The target was a DUF4375 domain-containing protein.

Target sequence: MMLDLETWLIDTGAVVLQKLNDEGADSLSPAESGVYWMWWIDYAVRNSGSFGPLQDVGSTAISDLIAFSERTGLTRLAAWLDSAADESTFCKSYLEHFDEACSELRDVYCADVR

Starting binder sequence: MSLKELLLADAFNRLRLLLKEFGEESRPYLEEYFEKIVEDVESGKIKSFKEVADMIEELKKELEKIFGIEKQ

Every structure and binding outcome here was computed, and none was measured.

The first candidate introduced N13Y and K50V. Binder N13, on helix 1, had rested against target I10 and hydrogen-bonded to target N47, while K50, on helix 3, had grazed target Q18. In predicted binding, the starting design held a large advantage and remained the running best. The candidate could not be placed reliably, perhaps because tyrosine was too bulky to reproduce asparagine's hydrogen bond.

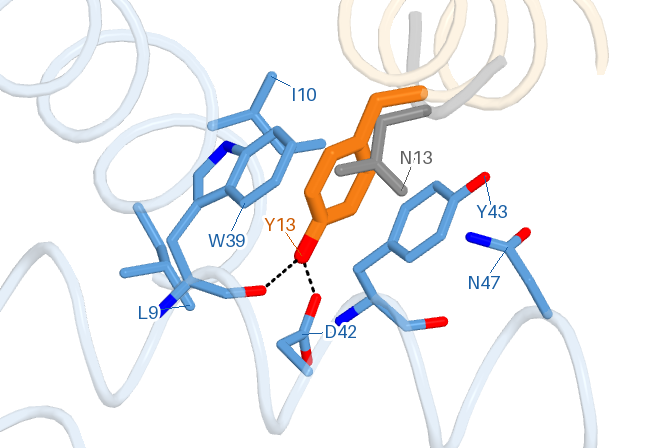
N13Y, with the old side chain gray, the new one orange, and target residues including I10, Y43 and N47 blue. The close-ups each come from a single predicted structure, whose polar contacts are dashed; a bond that most other predictions lack is treated as absent in the text.

Next came A9E and D10L on helix 1. Binder A9 had nestled against target W39 and Y43, and D10 had brushed target I10, A14 and W39. Relative to the running best, predicted affinity was sharply lowered. No dependable pose emerged, but burying a charge against aromatic rings was a plausible cost.

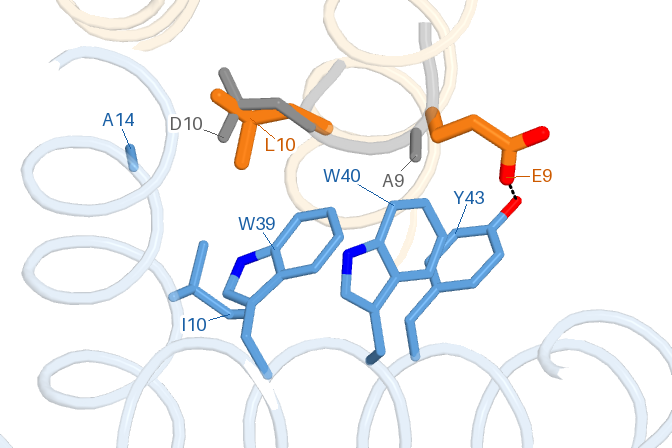
A9E and D10L with target I10, W39 and Y43.

R14N and L17Q changed a binder arginine that had touched target I10 and formed a salt bridge with target D11, and a leucine that had lain across target E6, T7 and I10. Their effect on modelled binding was strongly detrimental. Placement became uncertain, possibly because the amides supplied neither the charge nor the nonpolar cover.

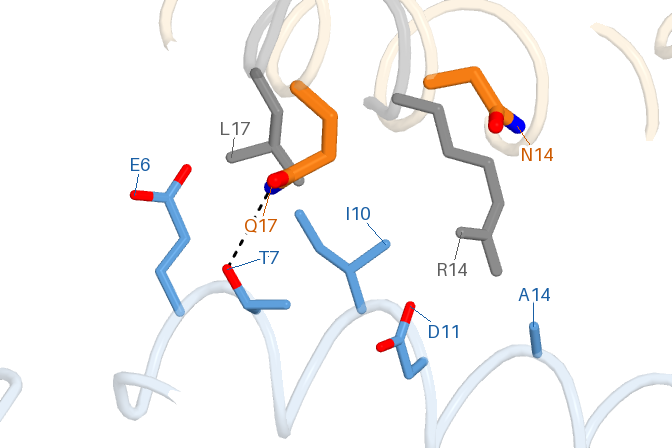
R14N and L17Q with target T7, I10 and D11.

D10E lengthened a binder residue at the fringe of the interface, while N13V replaced a hydrogen-bond partner of target N47. The computed advantage went to the running best by a wide margin. Binder E10 stayed peripheral, and V13 met target I10, W39 and Y43 without the hydrogen bond, while binder L3, L6 and A9 lost packing. Added nonpolar contact apparently could not compensate.

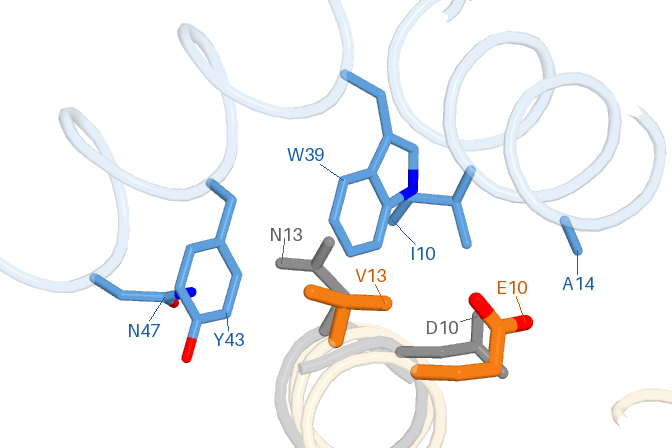
D10E and N13V with target I10, W39 and N47.

L3F and F12R followed on helix 1, where binder L3 had touched target N21 and F12 had leaned on target Y43 and N47. Predicted affinity was raised, and both edits entered the running best. Binder F3 still met target N21, R12 hydrogen-bonded to target Y43, and binder L6 traded target L17 for W39. The broader ring or the new polar bond may have helped, but their contributions could not be separated.

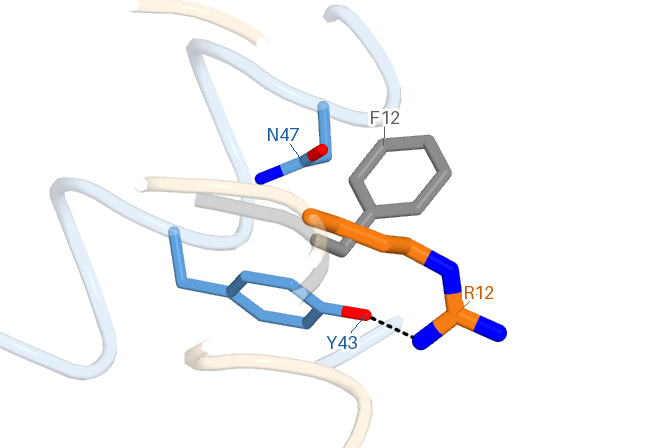
F12R with target Y43 and N47.

R12N shortened the binder side chain bonded to target Y43. Alongside it, F49W enlarged a helix 3 residue that had contacted target A14, L17 and Q18, with a backbone hydrogen bond to Q18. The predicted effect was very unfavorable. Binder N12 only skimmed target Y43 and N47, and W49 kept the backbone bond but exchanged target L17 for V15. Asparagine probably lacked reach, and the indole may have been too large to sit as phenylalanine had.

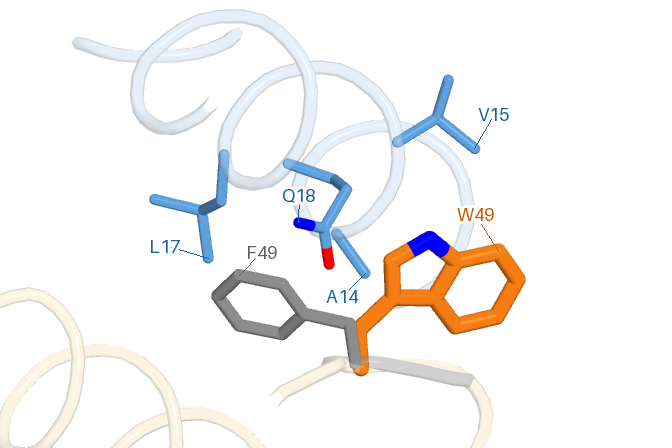
F49W with target A14, V15, L17 and Q18.

R12Y and L17K altered the binder's hydrogen bond to target Y43 and its leucine over target E6, T7 and I10. The running best had a large predicted advantage. Binder Y12 contacted target Y43 and N47 and bonded to the backbone of target R46. Binder K17 paired with target D11, while binder R14 lost both that salt bridge and its contact with target I10. The lysine may simply have displaced an existing partner.

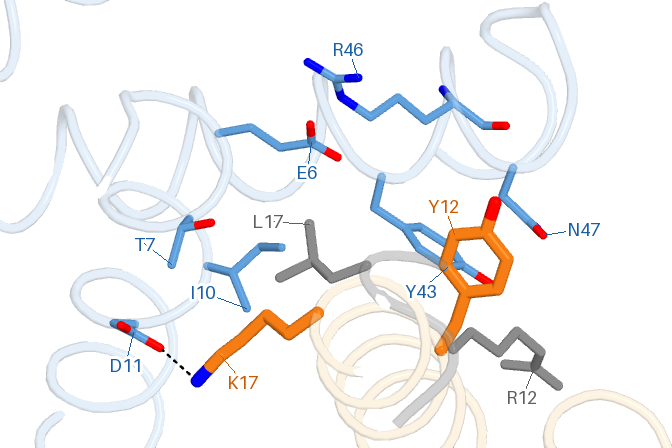
R12Y and L17K with target I10, D11, Y43 and R46.

F3L restored the binder's original leucine beside target N21, and S48P changed a loop residue that had grazed target Q18. Expected affinity was lowered relative to the running best. Both positions kept those contacts, but binder L6 lost target W39 and binder F49 lost target A14. The smaller side chain or the stiffer loop might have shifted the binder's seating.

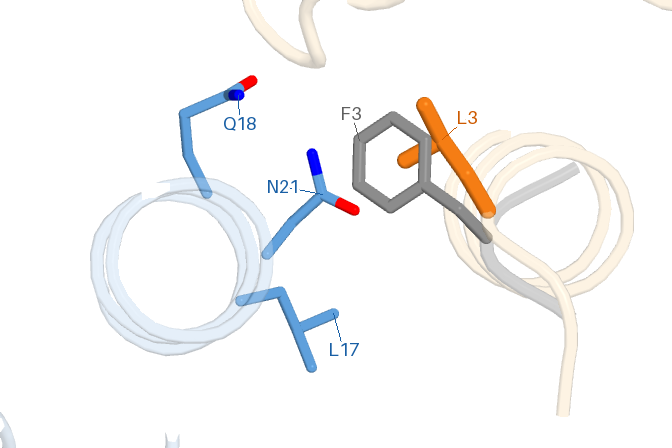
F3L with target L17, Q18 and N21.

A9M and F49M placed methionines where the binder's alanine had met target W39 and Y43 and its phenylalanine had met target A14, L17 and Q18. The effect on predicted binding was favorable, and this candidate became the running best. Binder M9 now also reached target W40, M49 preserved its predecessor's contacts, and binder F3 gained target Q18. A flexible nonpolar chain plausibly filled the aromatic patch better than alanine, although neither edit was tested alone.

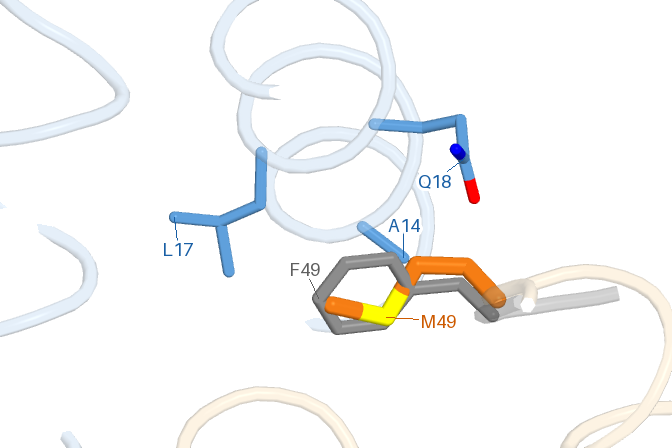
F49M with target A14, L17 and Q18.

N13D and R16E made both binder partners of target N47 acidic. Binder R16, on helix 1, had also formed a salt bridge with target E6 and lain against target R46 despite their like charges. The modelled comparison heavily favored the running best. Binder D13 touched target I10 and Y43 without bonding to N47, and E16 made no lasting contact. The lost bonds and repulsion from target E6 were likely contributors.

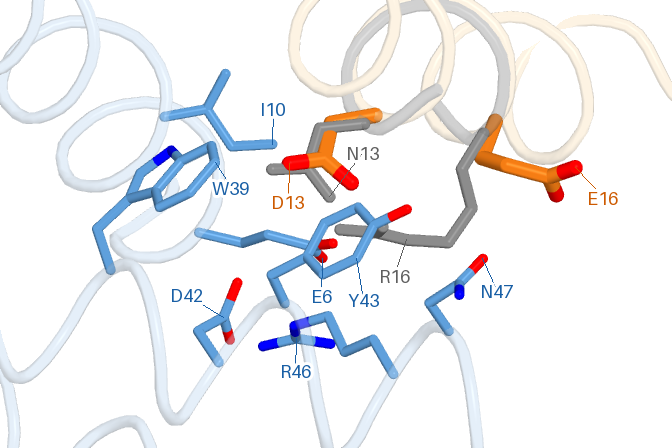
N13D and R16E with target E6, R46 and N47.

F3M replaced the binder ring against target Q18 and N21, and R16K kept a positive charge where arginine had linked target E6 and N47. Computed affinity fell steeply. Binder M3 retained only target N21, and K16 only bonded to the backbone of target R46. Charge alone seemed insufficient, since lysine lacks the flat, branched tip that lets arginine engage several neighbors.

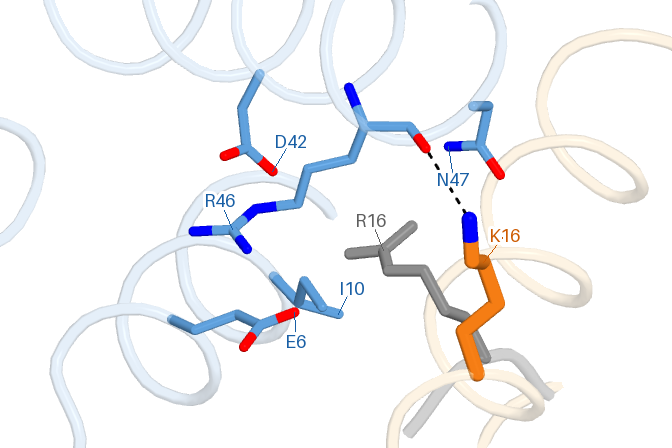
R16K with target E6, R46 and N47.

N13H and R14F put rings in place of the binder's polar links to target N47 and D11. The predicted effect was severely detrimental. Binder H13 hydrogen-bonded instead to target W39 and the backbone of target Y43, while F14 lay against target I10 and D11. The new bonds apparently did not make up for losing the old one and leaving an acid beside a nonpolar ring.

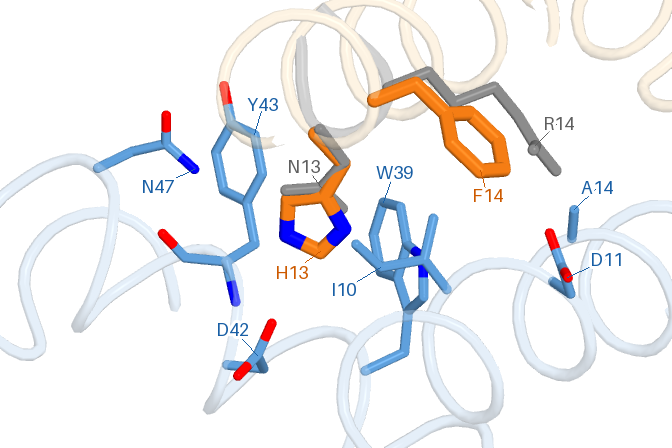
N13H and R14F with target D11, W39, Y43 and N47.

F3M returned with R16Y, again changing the binder's contact with target Q18 and N21 and its link between target E6 and N47. In predicted binding, the running best came out far ahead. Binder M3 kept both neighbors, but Y16 merely brushed target E6 and R46. That made the loss of arginine's polar network the likelier cause.

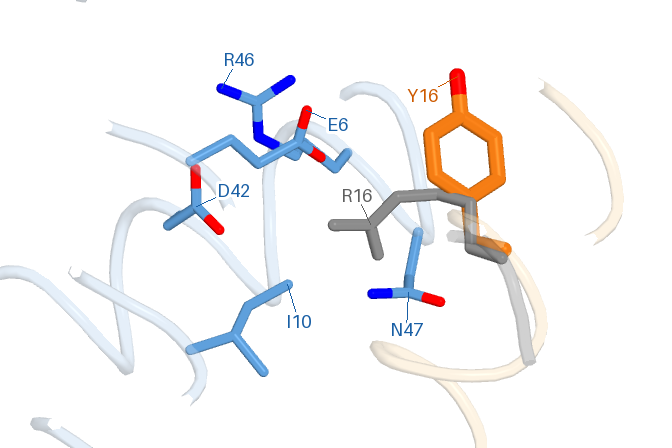
R16Y with target E6, R46 and N47.

R14Y and R16Q replaced the binder arginines paired with target D11 and E6. Expected affinity was greatly reduced. No trustworthy bound arrangement was found, so contacts could not explain the result, though removing positive charges opposite these acids was a reasonable suspect.

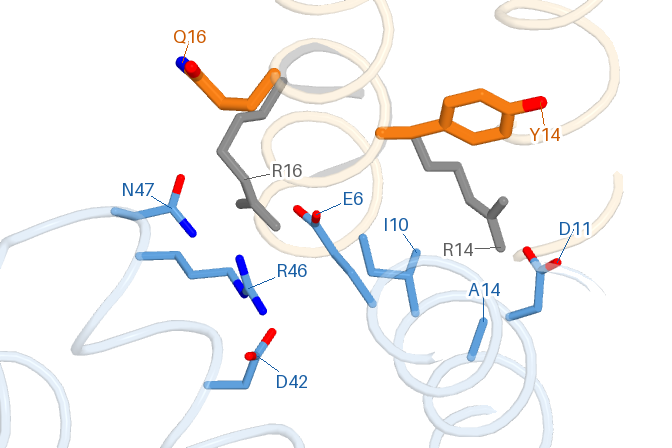
R14Y and R16Q overlaid on the earlier design's pose, with target E6, D11 and N47.

M1F changed the binder's terminal loop residue, which had touched target W40, D56 and V57, while R16A truncated the arginine beside target E6, R46 and N47. The modelled effect on binding was highly unfavorable. Binder F1 kept target W40 and D56 but lost V57, and A16 had no stable partner. As with the other replacements at position 16, the missing arginine probably mattered, which left the ring's own effect unclear.

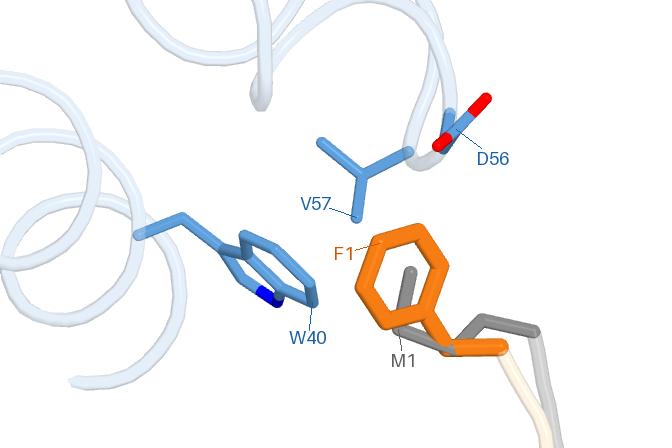
M1F with target W40, D56 and V57.

M9I and L17E edited the binder methionine against target W39, W40 and Y43 and the leucine against target E6, T7 and I10. The predicted advantage lay overwhelmingly with the running best. The candidate's position could not be established. Glutamate may have been repelled by target E6, and branched isoleucine may have fitted the aromatic patch poorly.

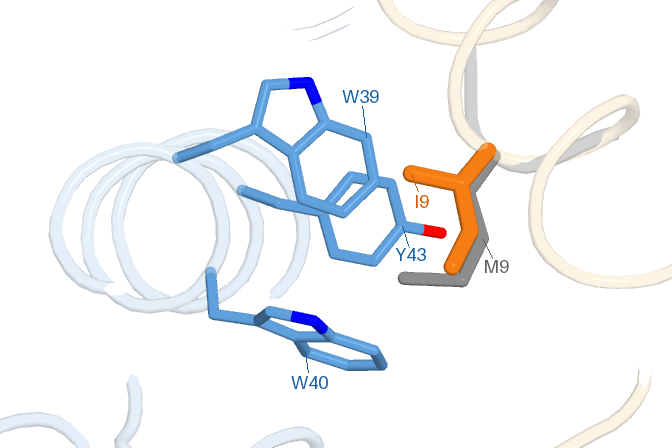
M9I overlaid on the earlier design's pose, with target W39, W40 and Y43.

The best design overall carried L3F, A9M, F12R and F49M. It had a confidently modelled interface and was predicted to bind better than the start.

Final binder sequence: MSFKELLLMDARNRLRLLLKEFGEESRPYLEEYFEKIVEDVESGKIKSMKEVADMIEELKKELEKIFGIEKQ

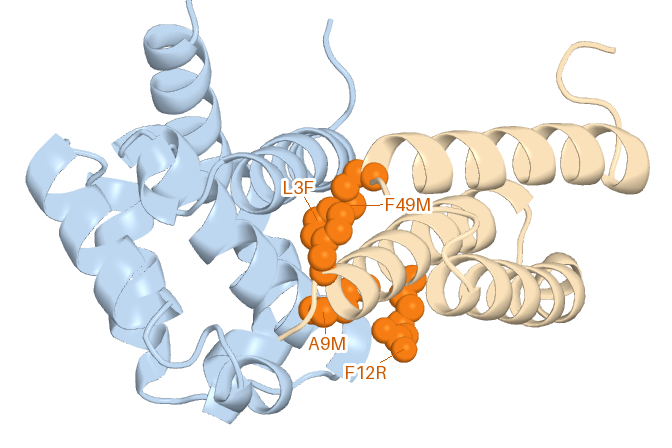
The final complex, with the target pale blue, the binder pale orange, and side chains differing from the start as orange spheres.

The predictions favored a binder whose first helix combined nonpolar packing with precisely placed polar groups. That meant asparagine at binder position 13 for target N47, arginine at 14 for target D11, arginine at 16 for target E6 and N47, and leucine at 17 over target I10. Phenylalanine at 3 and arginine at 12 were favored as a pair, as were methionines at 9, against the target's aromatic patch, and 49, against target A14, L17 and Q18. Binder M1 and L6 covered target W40, and binder K20 paired with target E6, although L6 and K20 were never varied.

The predictions disfavored candidates that replaced binder N13, R14 or R16, put polar or charged residues at 17, or placed glutamate or isoleucine at 9 or tryptophan at 49. Because edits always came in pairs, each preference remained an inference, but new contacts repeatedly failed to compensate for breaking the polar links to target E6, D11 and N47.